A nanobody against a DUF488 family protein

The starting design is a nanobody modelled with all three binding loops, CDR1 to CDR3, against a DUF488 family protein from Alcaligenaceae. All structures and binding outcomes here come from computation, and none has been measured.

Target sequence: MNVGIRRVYDPPRSAEGFRVFVDRLWPRGMRKDQLEYDLWEKEIAPTPGLRKWFGHMPARWDEFGKKYRQELEKPETQERLREIIKAAGRRNITLLYGARDAEHNHSLILADAIKRLY

Starting nanobody: QVQLVESGGGLVQAGGSLRLSCAASGAVSSLDIMTWFRQAPGKEREFVAAVQWATGVATYLPSVKGRFTISRDNAKNTVYLQMSSLKPEDTAVYYCGGVEDPSSNPLRTADYWGQGTQVTVSS

Modelled complex:
Amino acid sequence: MNVGIRRVYDPPRSAEGFRVFVDRLWPRGMRKDQLEYDLWEKEIAPTPGLRKWFGHMPARWDEFGKKYRQELEKPETQERLREIIKAAGRRNITLLYGARDAEHNHSLILADAIKRLY
Amino acid sequence: QVQLVESGGGLVQAGGSLRLSCAASGAVSSLDIMTWFRQAPGKEREFVAAVQWATGVATYLPSVKGRFTISRDNAKNTVYLQMSSLKPEDTAVYYCGGVEDPSSNPLRTADYWGQGTQVTVSS
Repeated sequence: MNVGIRRVYDPPRSAEGFRVFVDRLWPRGMRKDQLEYDLWEKEIAPTPGLRKWFGHMPARWDEFGKKYRQELEKPETQERLREIIKAAGRRNITLLYGARDAEHNHSLILADAIKRLY
Repeated sequence: QVQLVESGGGLVQAGGSLRLSCAASGAVSSLDIMTWFRQAPGKEREFVAAVQWATGVATYLPSVKGRFTISRDNAKNTVYLQMSSLKPEDTAVYYCGGVEDPSSNPLRTADYWGQGTQVTVSS
């Protein structure tokens, strides 16, 4: 089984499995019937303060990663990650995100955190 | 406020079928996901199925996948659970749940619950 990511504005791929939308806010310009998911888990997204501090600045990516991993280590967040794994079963997991920068967005760190729970 | 009312439960022999309905009323535009849960005597309430209101995308408990189908009729504000190939272990009170703008995990709980409808599957 695999844990991948997909930007909500890109077309779905085959074999996405269990799809989890992981932004805190609904994607700009997207109708409710345009985004298919099994779960919208906004409570595992970065806190608003951390997101604002990061500001999509690639120069802050390394420090963002450290801070976001600390948020993910909280017990209640770890429980939510384990629930996603349980619900997915043997299926792949695809994390859906809205950010434009495919190389510097929180879903990459989140995917790694989920993989480490296997 | 959302009100949920289940119907369609009953007694059925193993291998049989039932269709459960859940009528939603009130502030239904706030609902994101509709669910079915079930609870057998002495057991914890367990997730059965969910459907994303806007898209019709469904998620199932693995042991019912292929036998149960969740669907919705947006015009009637109603969610259905079509159950087929029923087994004695499917015996439970079935609860309809409604989840608003995903503040709740629909795999564990709901923001609104119906009163429940009994399904009994005899051998």

Residues are numbered sequentially along each chain, not by an antibody scheme. In CDR1, Asp32 hydrogen-bonds to target Tyr37. CDR2 lies along target Lys32 to Asp38, while CDR3 reaches across target Leu39 and Trp40 to a helix, where its Arg108 pairs with target Glu83. Each step edits the current lead, initially this nanobody, and is compared with it.

1. Q: What does tryptophan in place of Asp101 in CDR3 do?

A: It is predicted to strengthen binding greatly, and this design becomes the current lead. The aspartate only grazes target Lys42, whereas the tryptophan rests against target Trp26, Lys32 and Trp40. Burying a large ring beside aromatic neighbours probably explains the gain, although the pose also shifts and rearranges hydrogen bonds elsewhere.

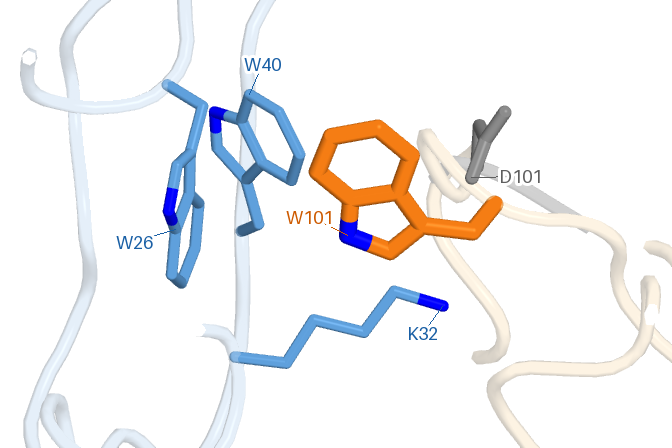
Tryptophan (orange) in place of Asp101 (gray), with target Trp26, Lys32 and Trp40 (blue). Here and below, any dashes link polar atoms that lie close in one sampled model; the description keeps to bonds found in a majority of the models.

2. Q: How about phenylalanine in place of Leu107 in CDR3?

A: Binding is predicted to weaken sharply, so leucine stays. The leucine touches target Leu39, and the ring adds Phe18 and Ala87, but hydrogen bonds to target Asp38 and Lys42 disappear as others form. The extra bulk may seat the nanobody less favorably.

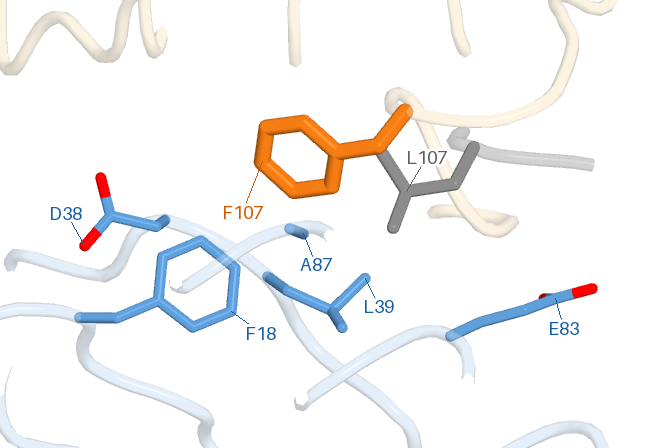
Phenylalanine in place of Leu107, with target Phe18, Leu39 and Ala87.

3. Q: What follows from glycine in place of Pro102 and leucine in place of Pro106, both in CDR3?

A: The pair is predicted to strengthen binding and joins the current lead. Glycine largely gives up the proline's contacts with target Trp40 and Lys42. Position 106 moves from target Leu39 to Glu41, Arg80 and Glu83, and binder Asp32 regains its starting hydrogen bond to target Tyr37. Removing the rigid prolines may let the loop settle, but neither edit can be credited alone.

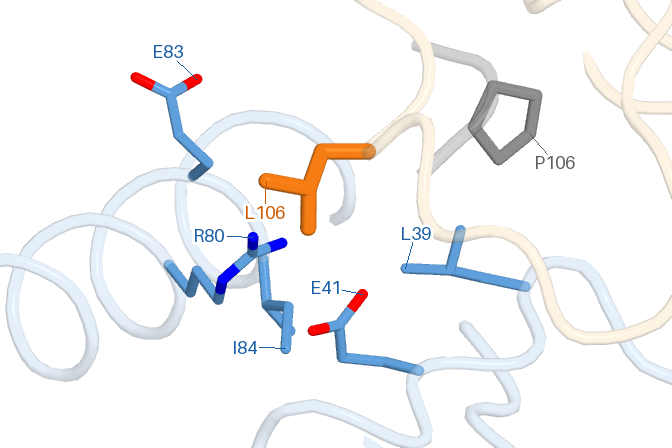
Leucine in place of Pro106, with target Glu41, Arg80 and Glu83, the old binder overlaid on the new pose.

4. Q: What happens with glutamate in place of Arg108 in CDR3?

A: This is predicted to weaken binding greatly and is discarded. The arginine forms a salt bridge with target Glu83, so an acid here would plausibly turn attraction into repulsion. The variant cannot be placed reliably enough to confirm that.

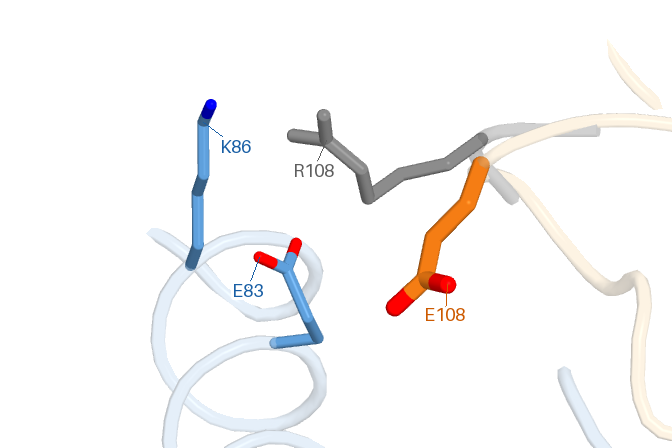
Glutamate in place of Arg108, overlaid on the earlier pose, with target Glu83 and Lys86.

5. Q: And aspartate in place of Thr59 in CDR2, with valine in place of Leu107?

A: Together they are predicted to weaken binding severely, leaving the current lead unchanged. Thr59 sits at the edge of target Asp38 and Arg91, and Leu107 now leans on target Phe18. Aspartate might repel Asp38 and valine might fall short of Phe18, but the new pose is uncertain.

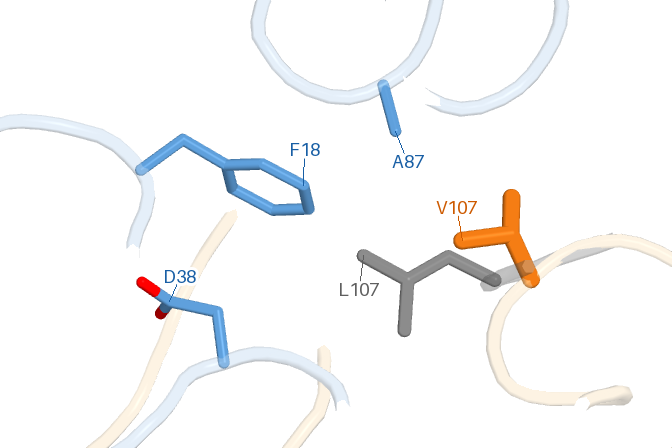
Valine in place of Leu107, overlaid on the earlier pose, with target Phe18, Asp38 and Ala87.

6. Q: What about lysine in place of both Thr59 and Arg108?

A: The combination is predicted to weaken binding greatly and is dropped. No dependable pose emerges. Lysine preserves the charge facing target Glu83, but at position 59 it adds a positive charge near target Arg91 as well as Asp38. This step cannot separate the two edits.

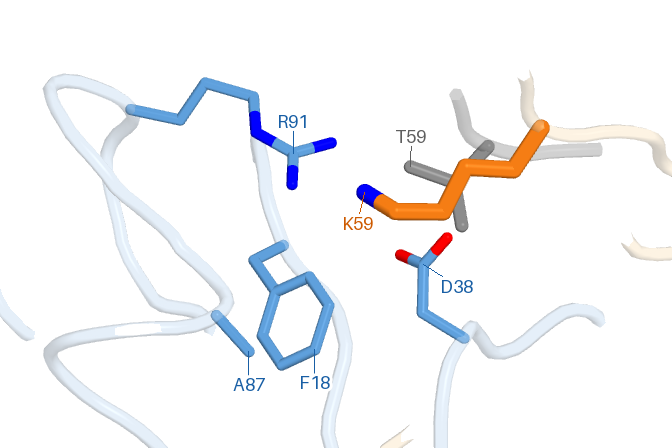
Lysine in place of Thr59, with target Phe18, Asp38 and Arg91.

7. Q: How does the design fare with leucine in place of Val57 in CDR2 and glutamate in place of Trp101?

A: Binding is predicted to weaken steeply, and neither edit is kept. Leucine retains contact with target Glu36 and adds Tyr37. Glutamate exchanges the tryptophan's broad packing for a salt bridge with target Lys32, which seems the likelier cost.

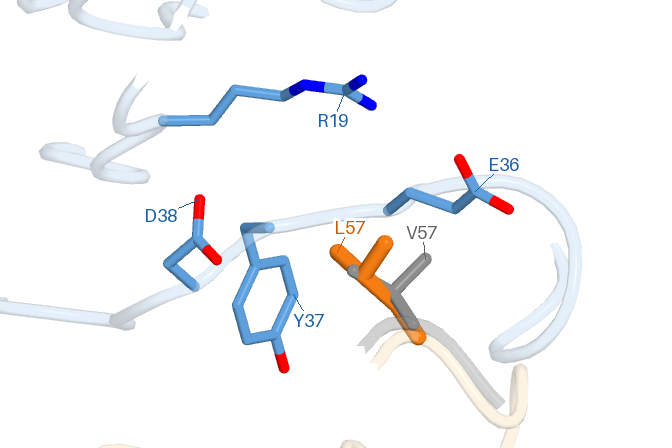
Leucine in place of Val57, with target Glu36, Tyr37 and Asp38.

8. Q: What comes of arginine in place of Gln52 in CDR2 and leucine in place of Arg108?

A: These edits are predicted to weaken binding greatly, so the current lead stands. Gln52 hydrogen-bonds to the target backbone at Leu35 and Tyr37, while arginine does so at Lys32 and Leu35. Leucine still touches target Glu83 but cannot form the salt bridge. Either change could be responsible.

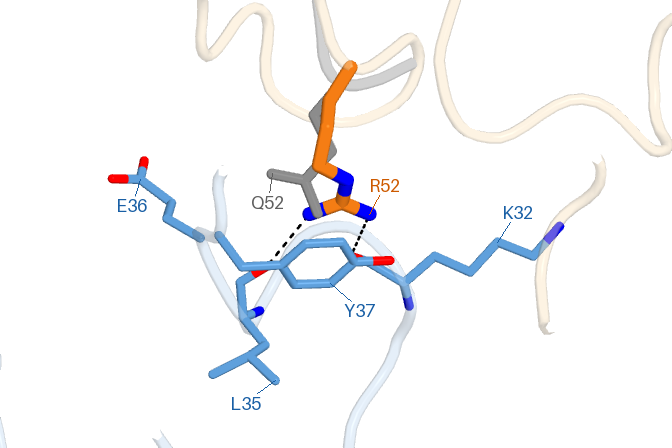
Arginine in place of Gln52, with target Lys32, Leu35 and Tyr37.

9. Q: What of leucine in place of Ile33 in CDR1 and lysine in place of Thr55 in CDR2?

A: The pair is predicted to weaken binding sharply and is set aside. Binder Ile33 only brushes target Tyr37 to Leu39, while Thr55 lies against target Asp33 and Glu36. Lysine might seem suited to those acids, and without a trustworthy pose the contacts do not explain the loss.

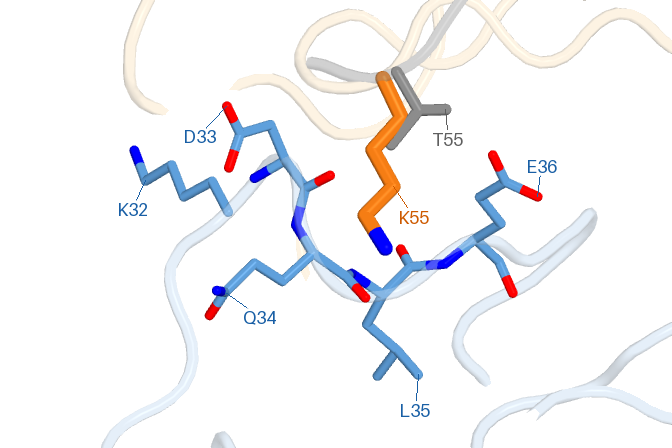
Lysine in place of Thr55, overlaid on the earlier pose, with target Asp33 and Glu36.

10. Q: What does aspartate in place of Trp101 do on its own?

A: This reversal is predicted to weaken binding greatly, so tryptophan remains. Aspartate forms a salt bridge with target Lys32 and touches Trp40, but loses Trp26. Read alongside steps 1 and 7, this suggests that the patch rewards broad aromatic packing over charge pairing.

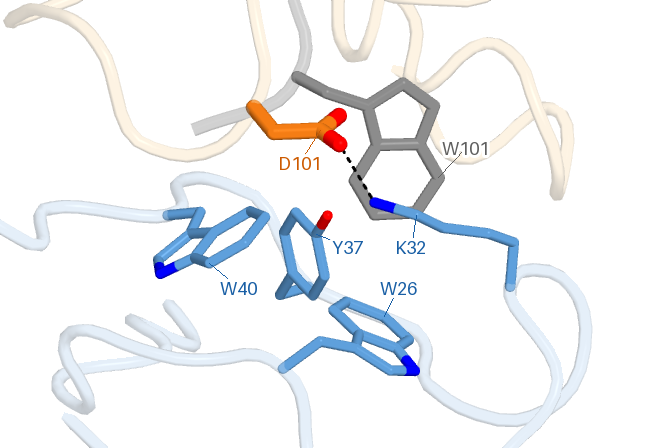
Aspartate in place of Trp101, with target Trp26, Lys32 and Trp40.

11. Q: How about leucine in place of Asp32 in CDR1?

A: Binding is predicted to weaken severely, and the edit is dropped. The aspartate both rests on target Tyr37 and hydrogen-bonds to it. Leucine's side chain cannot make that bond, a plausible cause, though the variant's placement is uncertain.

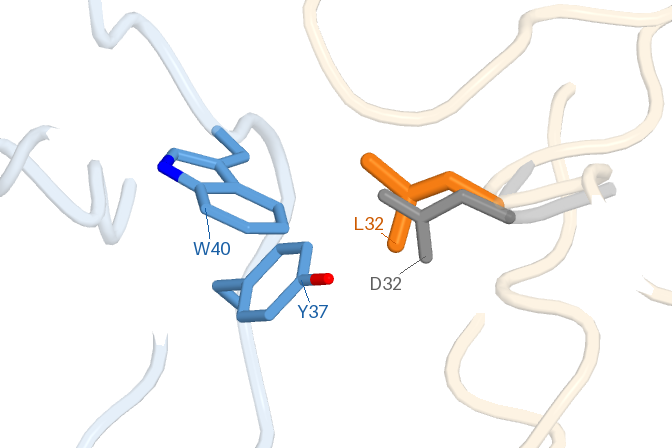
Leucine in place of Asp32, overlaid on the earlier pose, with target Tyr37 and Trp40.

12. Q: What happens with serine in place of Asn105 and lysine in place of Arg108, both in CDR3?

A: The combination is predicted to strengthen binding and becomes the current lead. Serine, like asparagine, only skims target Leu39, and lysine keeps the packing and salt bridge with target Glu83, so the contacts leave the gain unexplained. Since lysine is acceptable here, suspicion in step 6 leans toward binder Lys59.

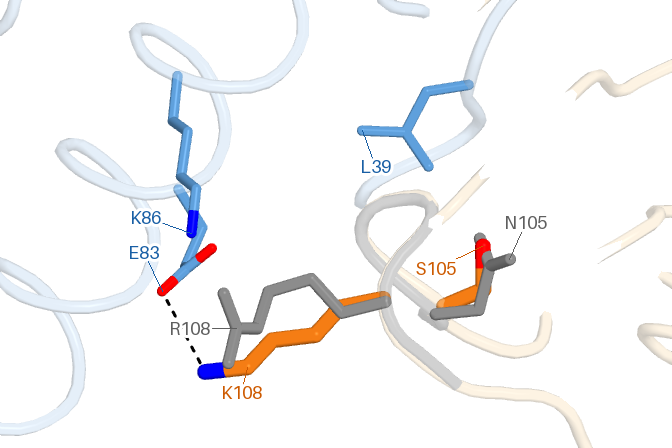
Serine in place of Asn105 and lysine in place of Arg108, with target Leu39, Glu83 and Lys86.

13. Q: And histidine in place of Asp32?

A: It is predicted to weaken binding greatly, and aspartate stays. Histidine can form hydrogen bonds, but its larger, usually neutral ring may be a poor substitute for a carboxylate beside target Tyr37. There is no reliable pose to check.

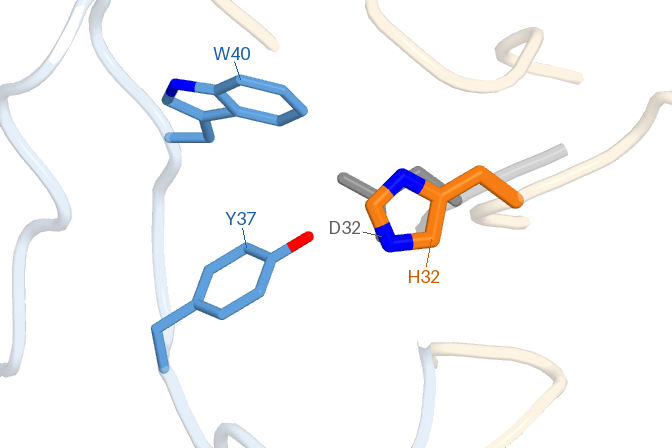
Histidine in place of Asp32, with target Tyr37 and Trp40.

14. Q: What follows from asparagine in place of Asp32, with tryptophan in place of Ser104 in CDR3?

A: Together they are predicted to weaken binding sharply, and both are discarded. Asparagine removes the charge beside target Tyr37, while tryptophan may crowd the spot where serine hydrogen-bonds to target Glu41 and Arg80. With the pose unresolved, either could be at fault.

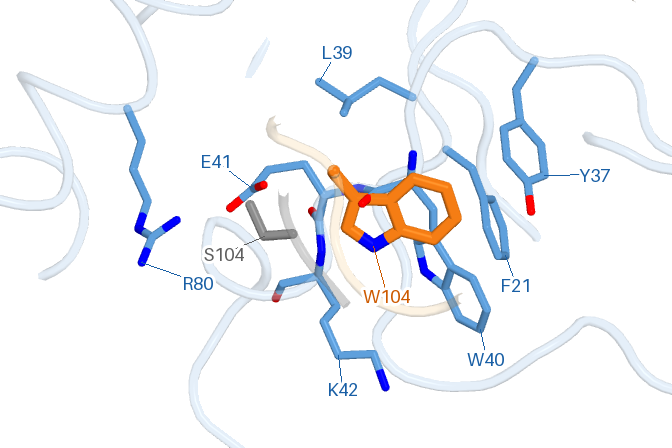
Tryptophan in place of Ser104, overlaid on the earlier pose, with target Glu41, Lys42 and Arg80.

15. Q: What about methionine in place of Val57 and arginine in place of Leu106?

A: Binding is predicted to weaken greatly, so the current lead holds. Methionine extends valine's contact with target Glu36 to Tyr37 and Asp38. Arginine gains a salt bridge with target Glu83, but loses leucine's packing against Glu41 and Ile84 and approaches the positive Arg80. Repulsion and lost packing may outweigh the new contacts, though neither edit is tested alone.

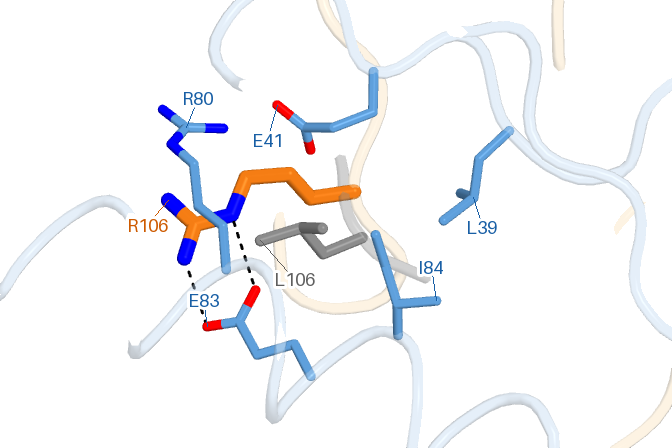
Arginine in place of Leu106, with target Glu41, Arg80, Glu83 and Ile84.

The best design is that of step 12, predicted to bind far more strongly than the start. It carries Trp101, Gly102, Ser105, Leu106 and Lys108, and its interface is modelled with confidence.

Final nanobody: QVQLVESGGGLVQAGGSLRLSCAASGAVSSLDIMTWFRQAPGKEREFVAAVQWATGVATYLPSVKGRFTISRDNAKNTVYLQMSSLKPEDTAVYYCGGVEWGSSSLLKTADYWGQGTQVTVSS

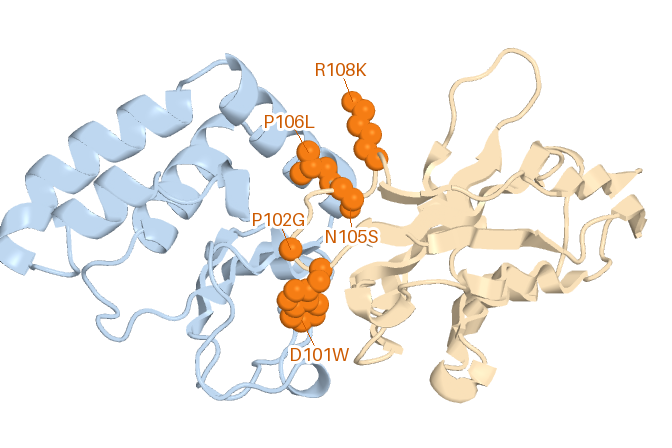
The final complex, with the target pale blue, the binder pale orange and side chains that differ from the start as orange spheres.

What does this target want from a binder? Most clearly, the predictions favor a large aromatic side chain at position 101, against target Trp26, Lys32 and Trp40. They also favor aspartate at 32 for target Tyr37, and a positive charge at 108 for target Glu83. Paired edits give more tentative support to glycine at 102 with leucine at 106, a small polar residue at 104 for target Glu41 and Arg80, and glutamine at 52 for the target backbone. The predictions disfavor acids at 101 or 108, leucine or histidine at 32, phenylalanine at 107, and possibly charges at 59 or 106, even where such an edit adds a contact or a salt bridge.